The target was a type II toxin-antitoxin system RelE/ParE family toxin from a Planctomycetaceae bacterium.

Target sequence: MPKPIRLRPEAVAEATEARKWYEERSEAAAIGFLESLKDAFSQIEQRSGSHPVYDDPLRVVVLKKYPYIVLYRELADETEIVAIAHGRRKPGYWSDRLNQ

Starting nanobody (VHH), numbered sequentially rather than by an antibody scheme: QVQLVESGGGLVQAGGSLRLSCAASGYTSSLQSIGWFRQAPGKEREGVAAMLLFGDIPLYADSVKGRFTISRDKGKNTVYLQMDSLKPEDTATYYCAANSVIFSLSTADHWGQGTQVTVSS

The two are predicted to dock like this:
Amino acid sequence: MPKPIRLRPEAVAEATEARKWYEERSEAAAIGFLESLKDAFSQIEQRSGSHPVYDDPLRVVVLKKYPYIVLYRELADETEIVAIAHGRRKPGYWSDRLNQ
Amino acid sequence: QVQLVESGGGLVQAGGSLRLSCAASGYTSSLQSIGWFRQAPGKEREGVAAMLLFGDIPLYADSVKGRFTISRDKGKNTVYLQMDSLKPEDTATYYCAANSVIFSLSTADHWGQGTQVTVSS
């Protein structure tokens, strides 16, 4: 059975902020962003071990047509989305999230 | 406390439609999805549709895609399941469910009492 996928609160906030940013500029862009996230979550659900290791234990899915990456890790009973990060953010800013 | 109250179940002939409602209250900051599961007699409870709360993104099981539509009225904290083109195999108890994960096929953190949907041939 596929493991449940859970977003960290920080990743929820990041997705929400990105959605709002696109909504203020283009409703179509916001819809496209959310569809890209949905597709990324589906890819992780189907093939969680197949995506590139970004920085152990993190794996990465790059969003099509949006400058965001989805960083996740496999835990015993769930898959955790650690960050939904804009490509211009400082690499590794999520590192404290891994200690929890 | 999260509270979920389903309504709208009933008896309908194959090819017919029903609309289920879930009145939800007591949301916590940890919830990521709200949606519907169903359980037919002798079968395991299975996920049918879910709404991701941060963007109102609908997800569907393959068996119901194109026939069922999940929607949400944010003003009333109500989640709906519009069920069209119903088949006898859709006969089940339907549960509203709230979850701290965006995807699970078999479990949730909070459950409603269930509403019966019976589809006659």

All structures and binding changes were computed, not measured, and reflect how a structure prediction model rated the interface of each variant.

## Mutant 1: I102P

I102P placed proline in the binder's CDR3, where the contacts of Ile102 were unknown because the starting nanobody could not be docked reliably. The replacement was predicted to impair binding. The mutant's placement was also uncertain. Proline removes a backbone NH and restricts the loop, and either effect could have contributed.

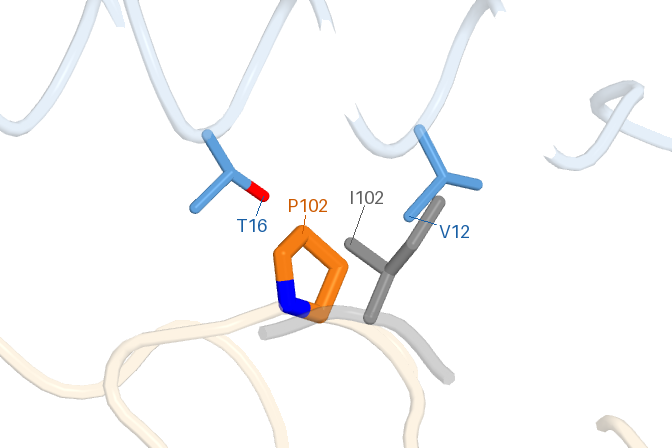
Close-up of I102P with target Val12 and Thr16, showing the old side chain in gray, the new one in orange and target residues in blue. Throughout, dashed lines are the polar contacts of just the one model drawn; the description keeps to bonds found in a majority of the models.

## Mutant 2: L105G

L105G removed the side chain of CDR3 Leu105, which had no assignable partners. This mutant scored below the parent sequence. No dependable complex emerged, although lost hydrophobic bulk or a more flexible loop might account for the decline.

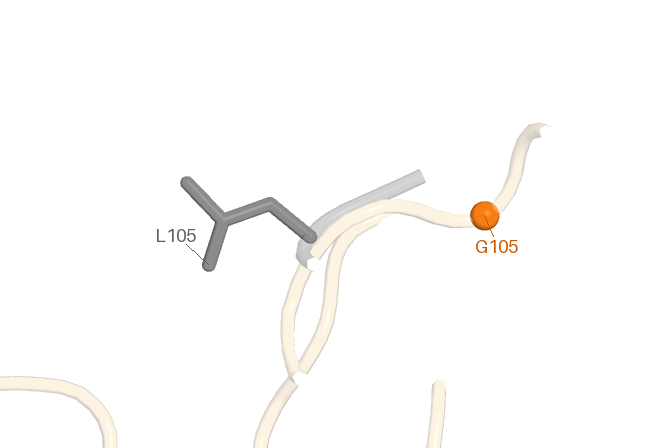
Close-up of L105G, with no target residue near enough to be drawn.

## Mutant 3: F54W

In CDR2, F54W enlarged the aromatic side chain of Phe54, whose contacts were undefined. By the model, the mutant was less likely to bind. Its orientation on the target remained unresolved, so a poor fit of the larger ring was only a conjecture.

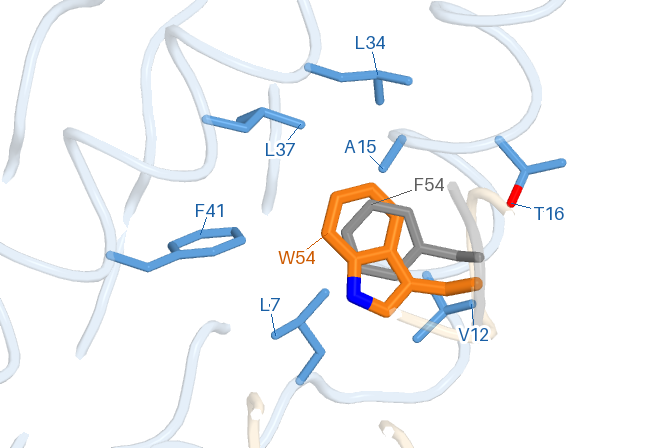
F54W with target residues including Leu7, Val12, Thr16 and Phe41.

## Mutant 4: Q32F

Q32F exchanged the polar Gln32 of CDR1, which had no established contacts, for phenylalanine. It underperformed the parent sequence in silico. The ring could not be located reliably against the target; one possible cost was the loss of glutamine's hydrogen-bonding amide.

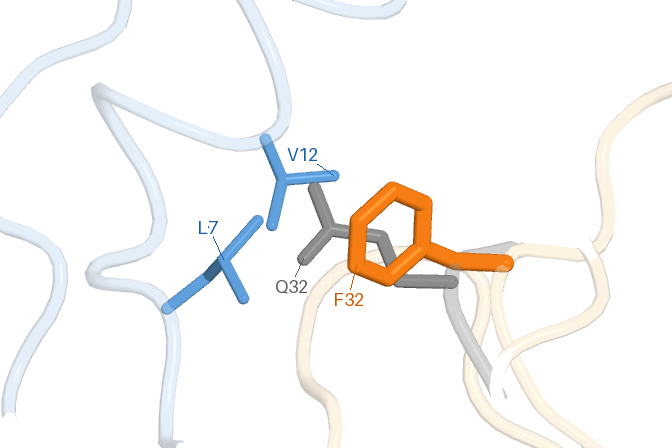
Q32F with target Leu7 and Val12.

## Mutant 5: I57Y

I57Y introduced a phenolic ring at CDR2 Ile57, whose target neighbors were uncertain. The mutant came out behind in the prediction. Tyrosine is longer and more polar than isoleucine, but there were no trustworthy contacts to show whether either property mattered.

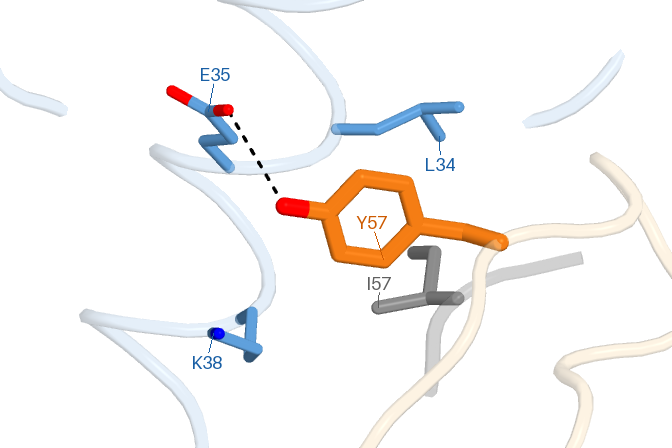
I57Y with target Leu34, Glu35 and Lys38.

## Mutant 6: G55M

G55M added a long, flexible, nonpolar side chain at Gly55, a CDR2 residue without defined partners. The model predicted weaker binding than for the parent sequence. The complex stayed ill-defined, suggesting that added hydrophobic surface alone was insufficient here.

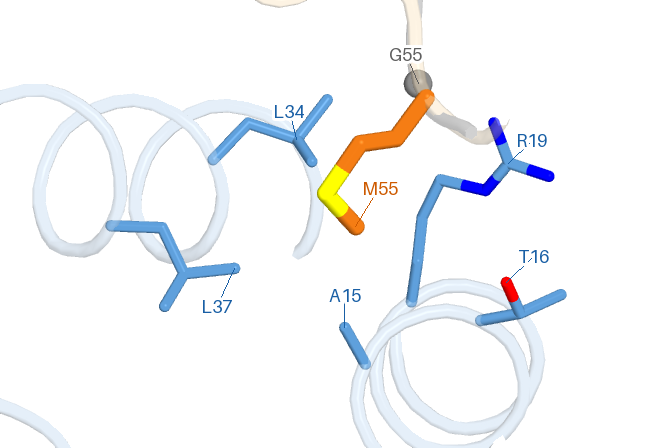
G55M with target Ala15, Thr16, Arg19, Leu34 and Leu37.

## Mutant 7: G55D

G55D put a short acidic side chain on the same glycine, for which no contacts could be assigned. The result scored below the parent sequence. No reliable binding mode appeared, and the carboxylate may have been costly to strip of water.

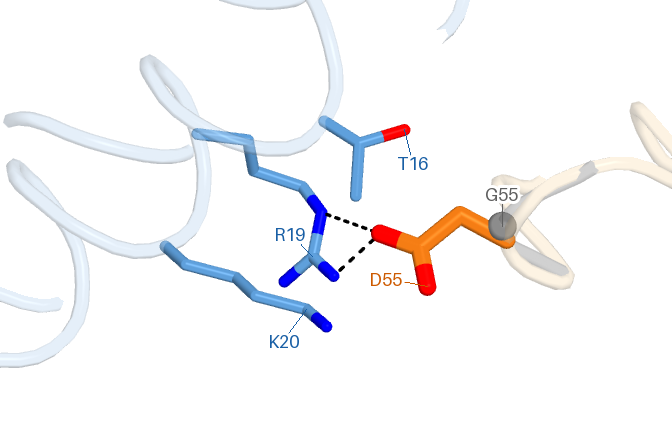
G55D with target Thr16, Arg19 and Lys20.

## Mutant 8: Q32I

Q32I replaced CDR1 Gln32, whose partners were unresolved, with a branched aliphatic residue. This was predicted to impair binding. Docking remained ambiguous, but the declines with both isoleucine and phenylalanine were consistent with a role for the polar amide.

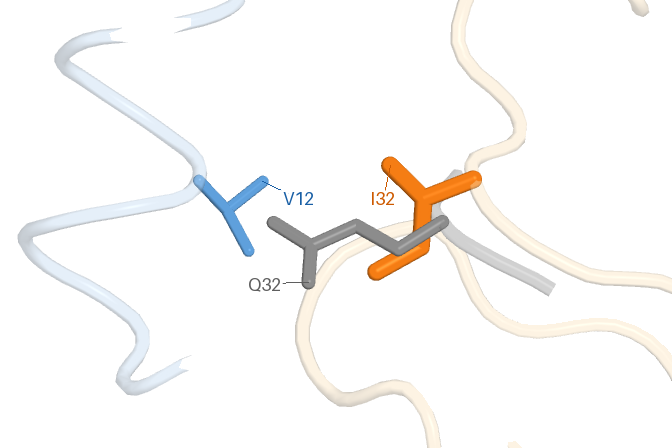
Q32I with target Val12.

## Mutant 9: L105H

L105H substituted an imidazole ring for the aliphatic side chain of CDR3 Leu105, which lacked known contacts. In silico, the mutant underperformed. Its position on the target was too uncertain for contacts to explain why.

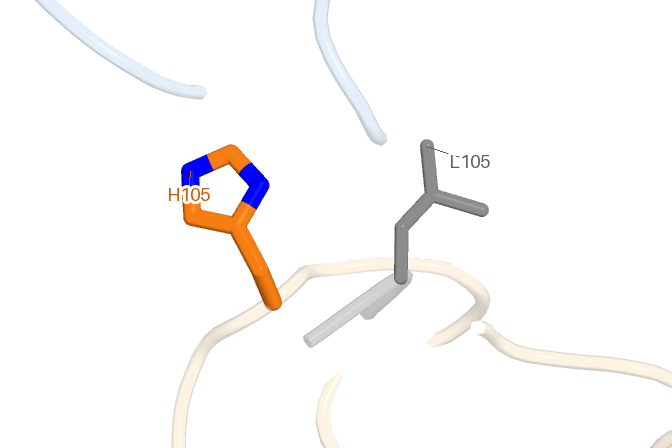
Close-up of L105H, with no target residue within drawing range.

## Mutant 10: L105R

L105R brought a long, positively charged side chain to the same leucine position, where no target partner had been identified. The mutant was less likely to bind, by the model, and had no well-defined placement. Glycine, histidine and arginine had all fallen short, suggesting that leucine's nonpolar bulk was useful, perhaps in supporting the loop.

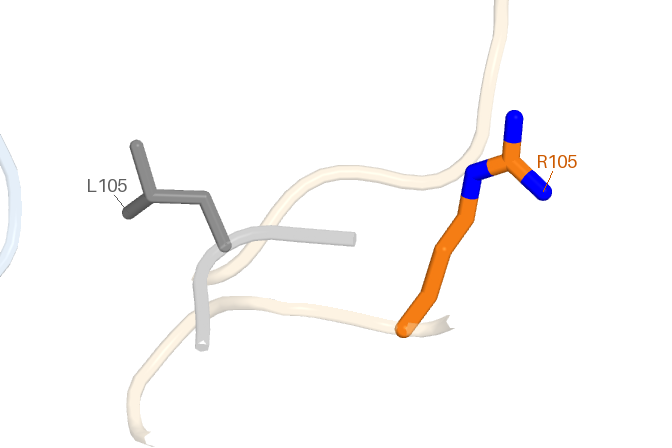
Close-up of L105R, showing only the binder.

## Mutant 11: G55I

G55I installed a β-branched, nonpolar side chain at CDR2 Gly55, whose contacts were undetermined. The replacement was predicted to improve binding, and the mutant became the parent sequence.

The complex was now modelled with confidence, with Ile55 resting against Ala15, Arg19 and Leu34 on the target's helices. Alanine, leucine and the aliphatic stem of arginine can together offer a nonpolar surface. Since methionine and aspartate had both scored below glycine, the gain probably depended on isoleucine's compact, relatively rigid shape as well as its hydrophobicity.

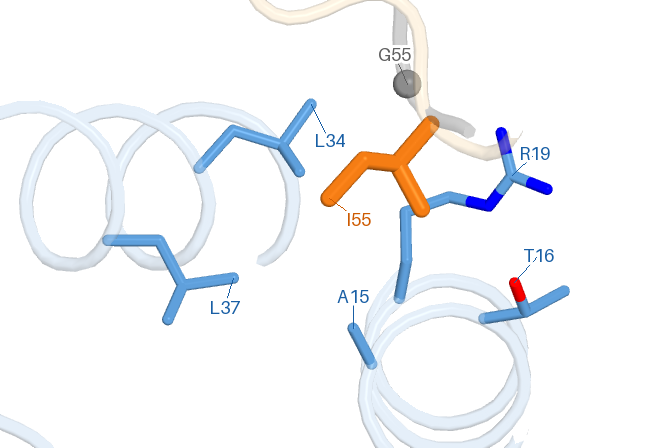
G55I with target Ala15, Thr16, Arg19, Leu34 and Leu37.

## Mutant 12: V101E

V101E introduced a negative charge at CDR3 Val101, which lay against target Pro4, Ile5 and Arg6. The mutant scored far below the parent sequence, and valine was retained. The model could no longer settle on a placement for the nanobody. Although target Arg6 might have offered a salt bridge, the carboxylate may have disrupted packing along the strand or been repelled by nearby target Glu78.

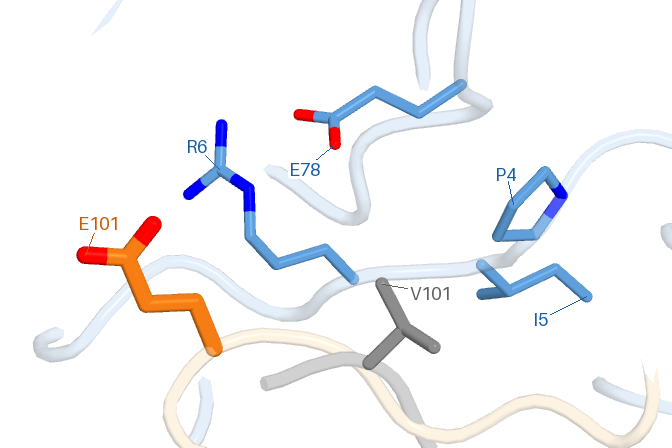
V101E with target Pro4, Ile5, Arg6 and Glu78.

## Mutant 13: P58Q

P58Q exchanged CDR2 Pro58, which only grazed target Lys38, for glutamine. It came out far ahead in the prediction and joined G55I in the parent sequence.

Gln58 made similarly marginal contact with Lys38, so direct contacts did not explain the large gain. Releasing proline's backbone constraint may have let the adjacent CDR2 residues sit better against the target.

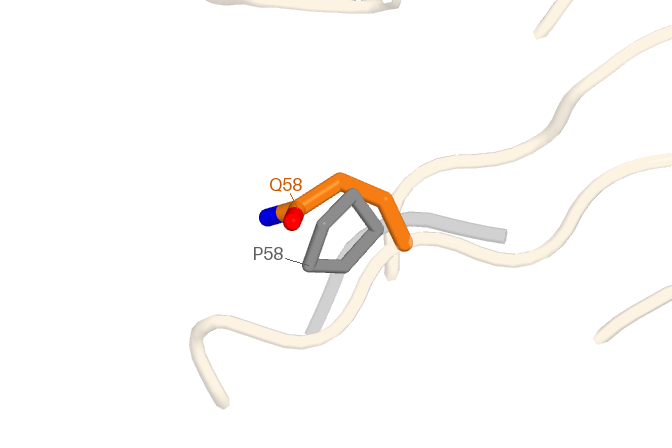
Close-up of P58Q, with no target residue near enough to be drawn.

## Mutant 14: S100A

S100A removed the hydroxyl of CDR3 Ser100, a residue in light contact with target Arg6. By the model, this mutant was much less likely to bind, and it was not carried forward. The binding mode became uncertain again. So faint a contact could hardly account for the loss, and the hydroxyl may instead have helped hold CDR3 in shape.

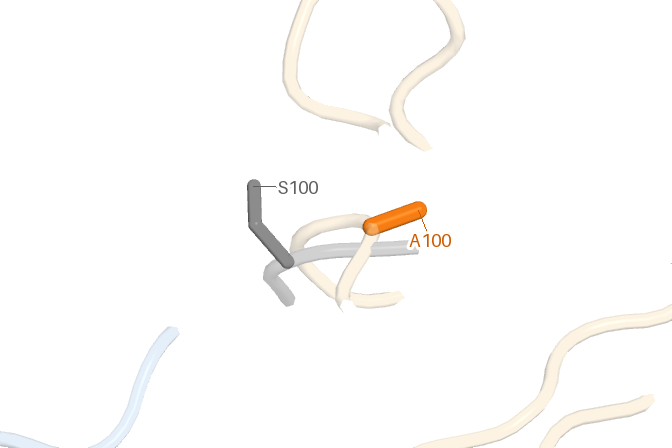
Close-up of S100A, showing only the binder.

## Mutant 15: D56G

D56G deleted the acidic side chain of CDR2 Asp56, which brushed target Leu34. The mutant underperformed in silico, leaving the parent sequence unchanged. Gly56 had no persistent contact with the target. Besides losing that small contact, the replacement may have loosened the loop beside Ile55.

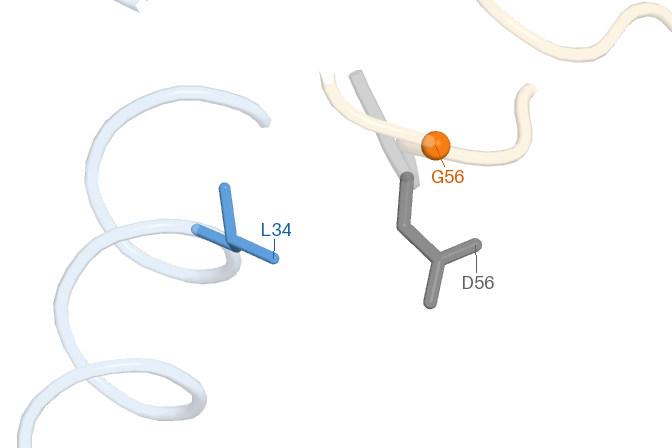
D56G with target Leu34.

## Mutant 16: V101H

V101H placed histidine at CDR3 Val101, whose neighbors on the target were Pro4, Ile5 and Arg6. The mutant scored above the parent sequence and was kept.

His101 preserved the packing against those residues and added a hydrogen bond to target Glu78. Elsewhere, the backbone of binder Gln58 gained a hydrogen bond to target Lys38. Histidine can donate a hydrogen bond to a carboxylate, whereas glutamate would repel it, which plausibly explained the opposite outcomes of the two replacements.

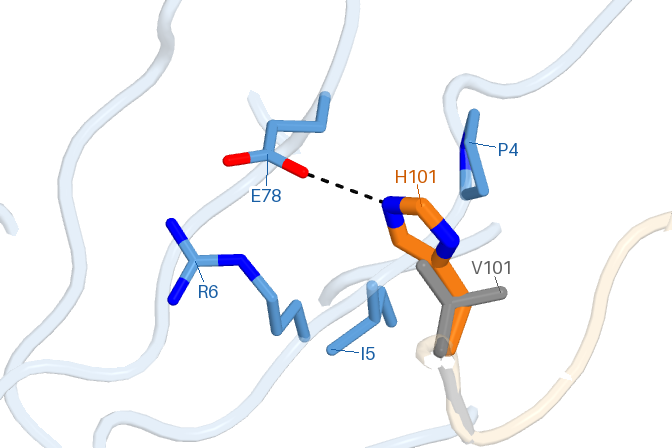
V101H with target Pro4, Ile5, Arg6 and Glu78.

## Final design and target preferences

The best design was G55I+P58Q+V101H, which came out far ahead of the starting nanobody in the prediction and had a confidently modelled interface.

Final sequence: QVQLVESGGGLVQAGGSLRLSCAASGYTSSLQSIGWFRQAPGKEREGVAAMLLFIDIQLYADSVKGRFTISRDKGKNTVYLQMDSLKPEDTATYYCAANSHIFSLSTADHWGQGTQVTVSS

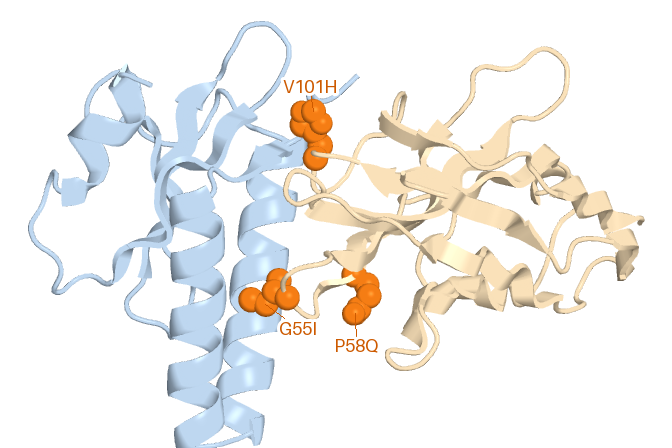
The whole final complex, with the target in pale blue, the binder in pale orange and the side chains of G55I+P58Q+V101H as orange spheres.

The predictions favored a nonpolar CDR2 surface against the target's helices. Binder Phe54 contacted target Leu7, Val12 and Thr16; Ile55 covered target Ala15, Arg19 and Leu34; and Ile57 met target Leu34, Leu37 and Lys38. Shape appeared to matter, since tryptophan at 54, methionine at 55 and tyrosine at 57 were disfavored, as was aspartate at 55. Glutamine was strongly preferred to proline at 58, where the final backbone hydrogen-bonded to target Lys38.

Along the target's N-terminal strand, the predictions favored packing combined with hydrogen bonds. Binder position 101 accepted valine and did better with histidine, which reached target Glu78. Binder Ile102 formed a backbone-to-backbone hydrogen bond with target Ile5 and nestled against Ile5, Leu7 and Phe41, consistent with a need for a nonpolar residue other than proline. Binder Phe103, which was never varied, lay against target Glu45. In CDR1, Gln32 hydrogen-bonded to the backbone of target Leu7, which neither a phenylalanine nor an isoleucine side chain could do.

The model also favored keeping binder Asp56, Ser100 and Leu105, despite their having little or no target contact. The changes it penalized most were glutamate at 101 and removal of the Ser100 hydroxyl.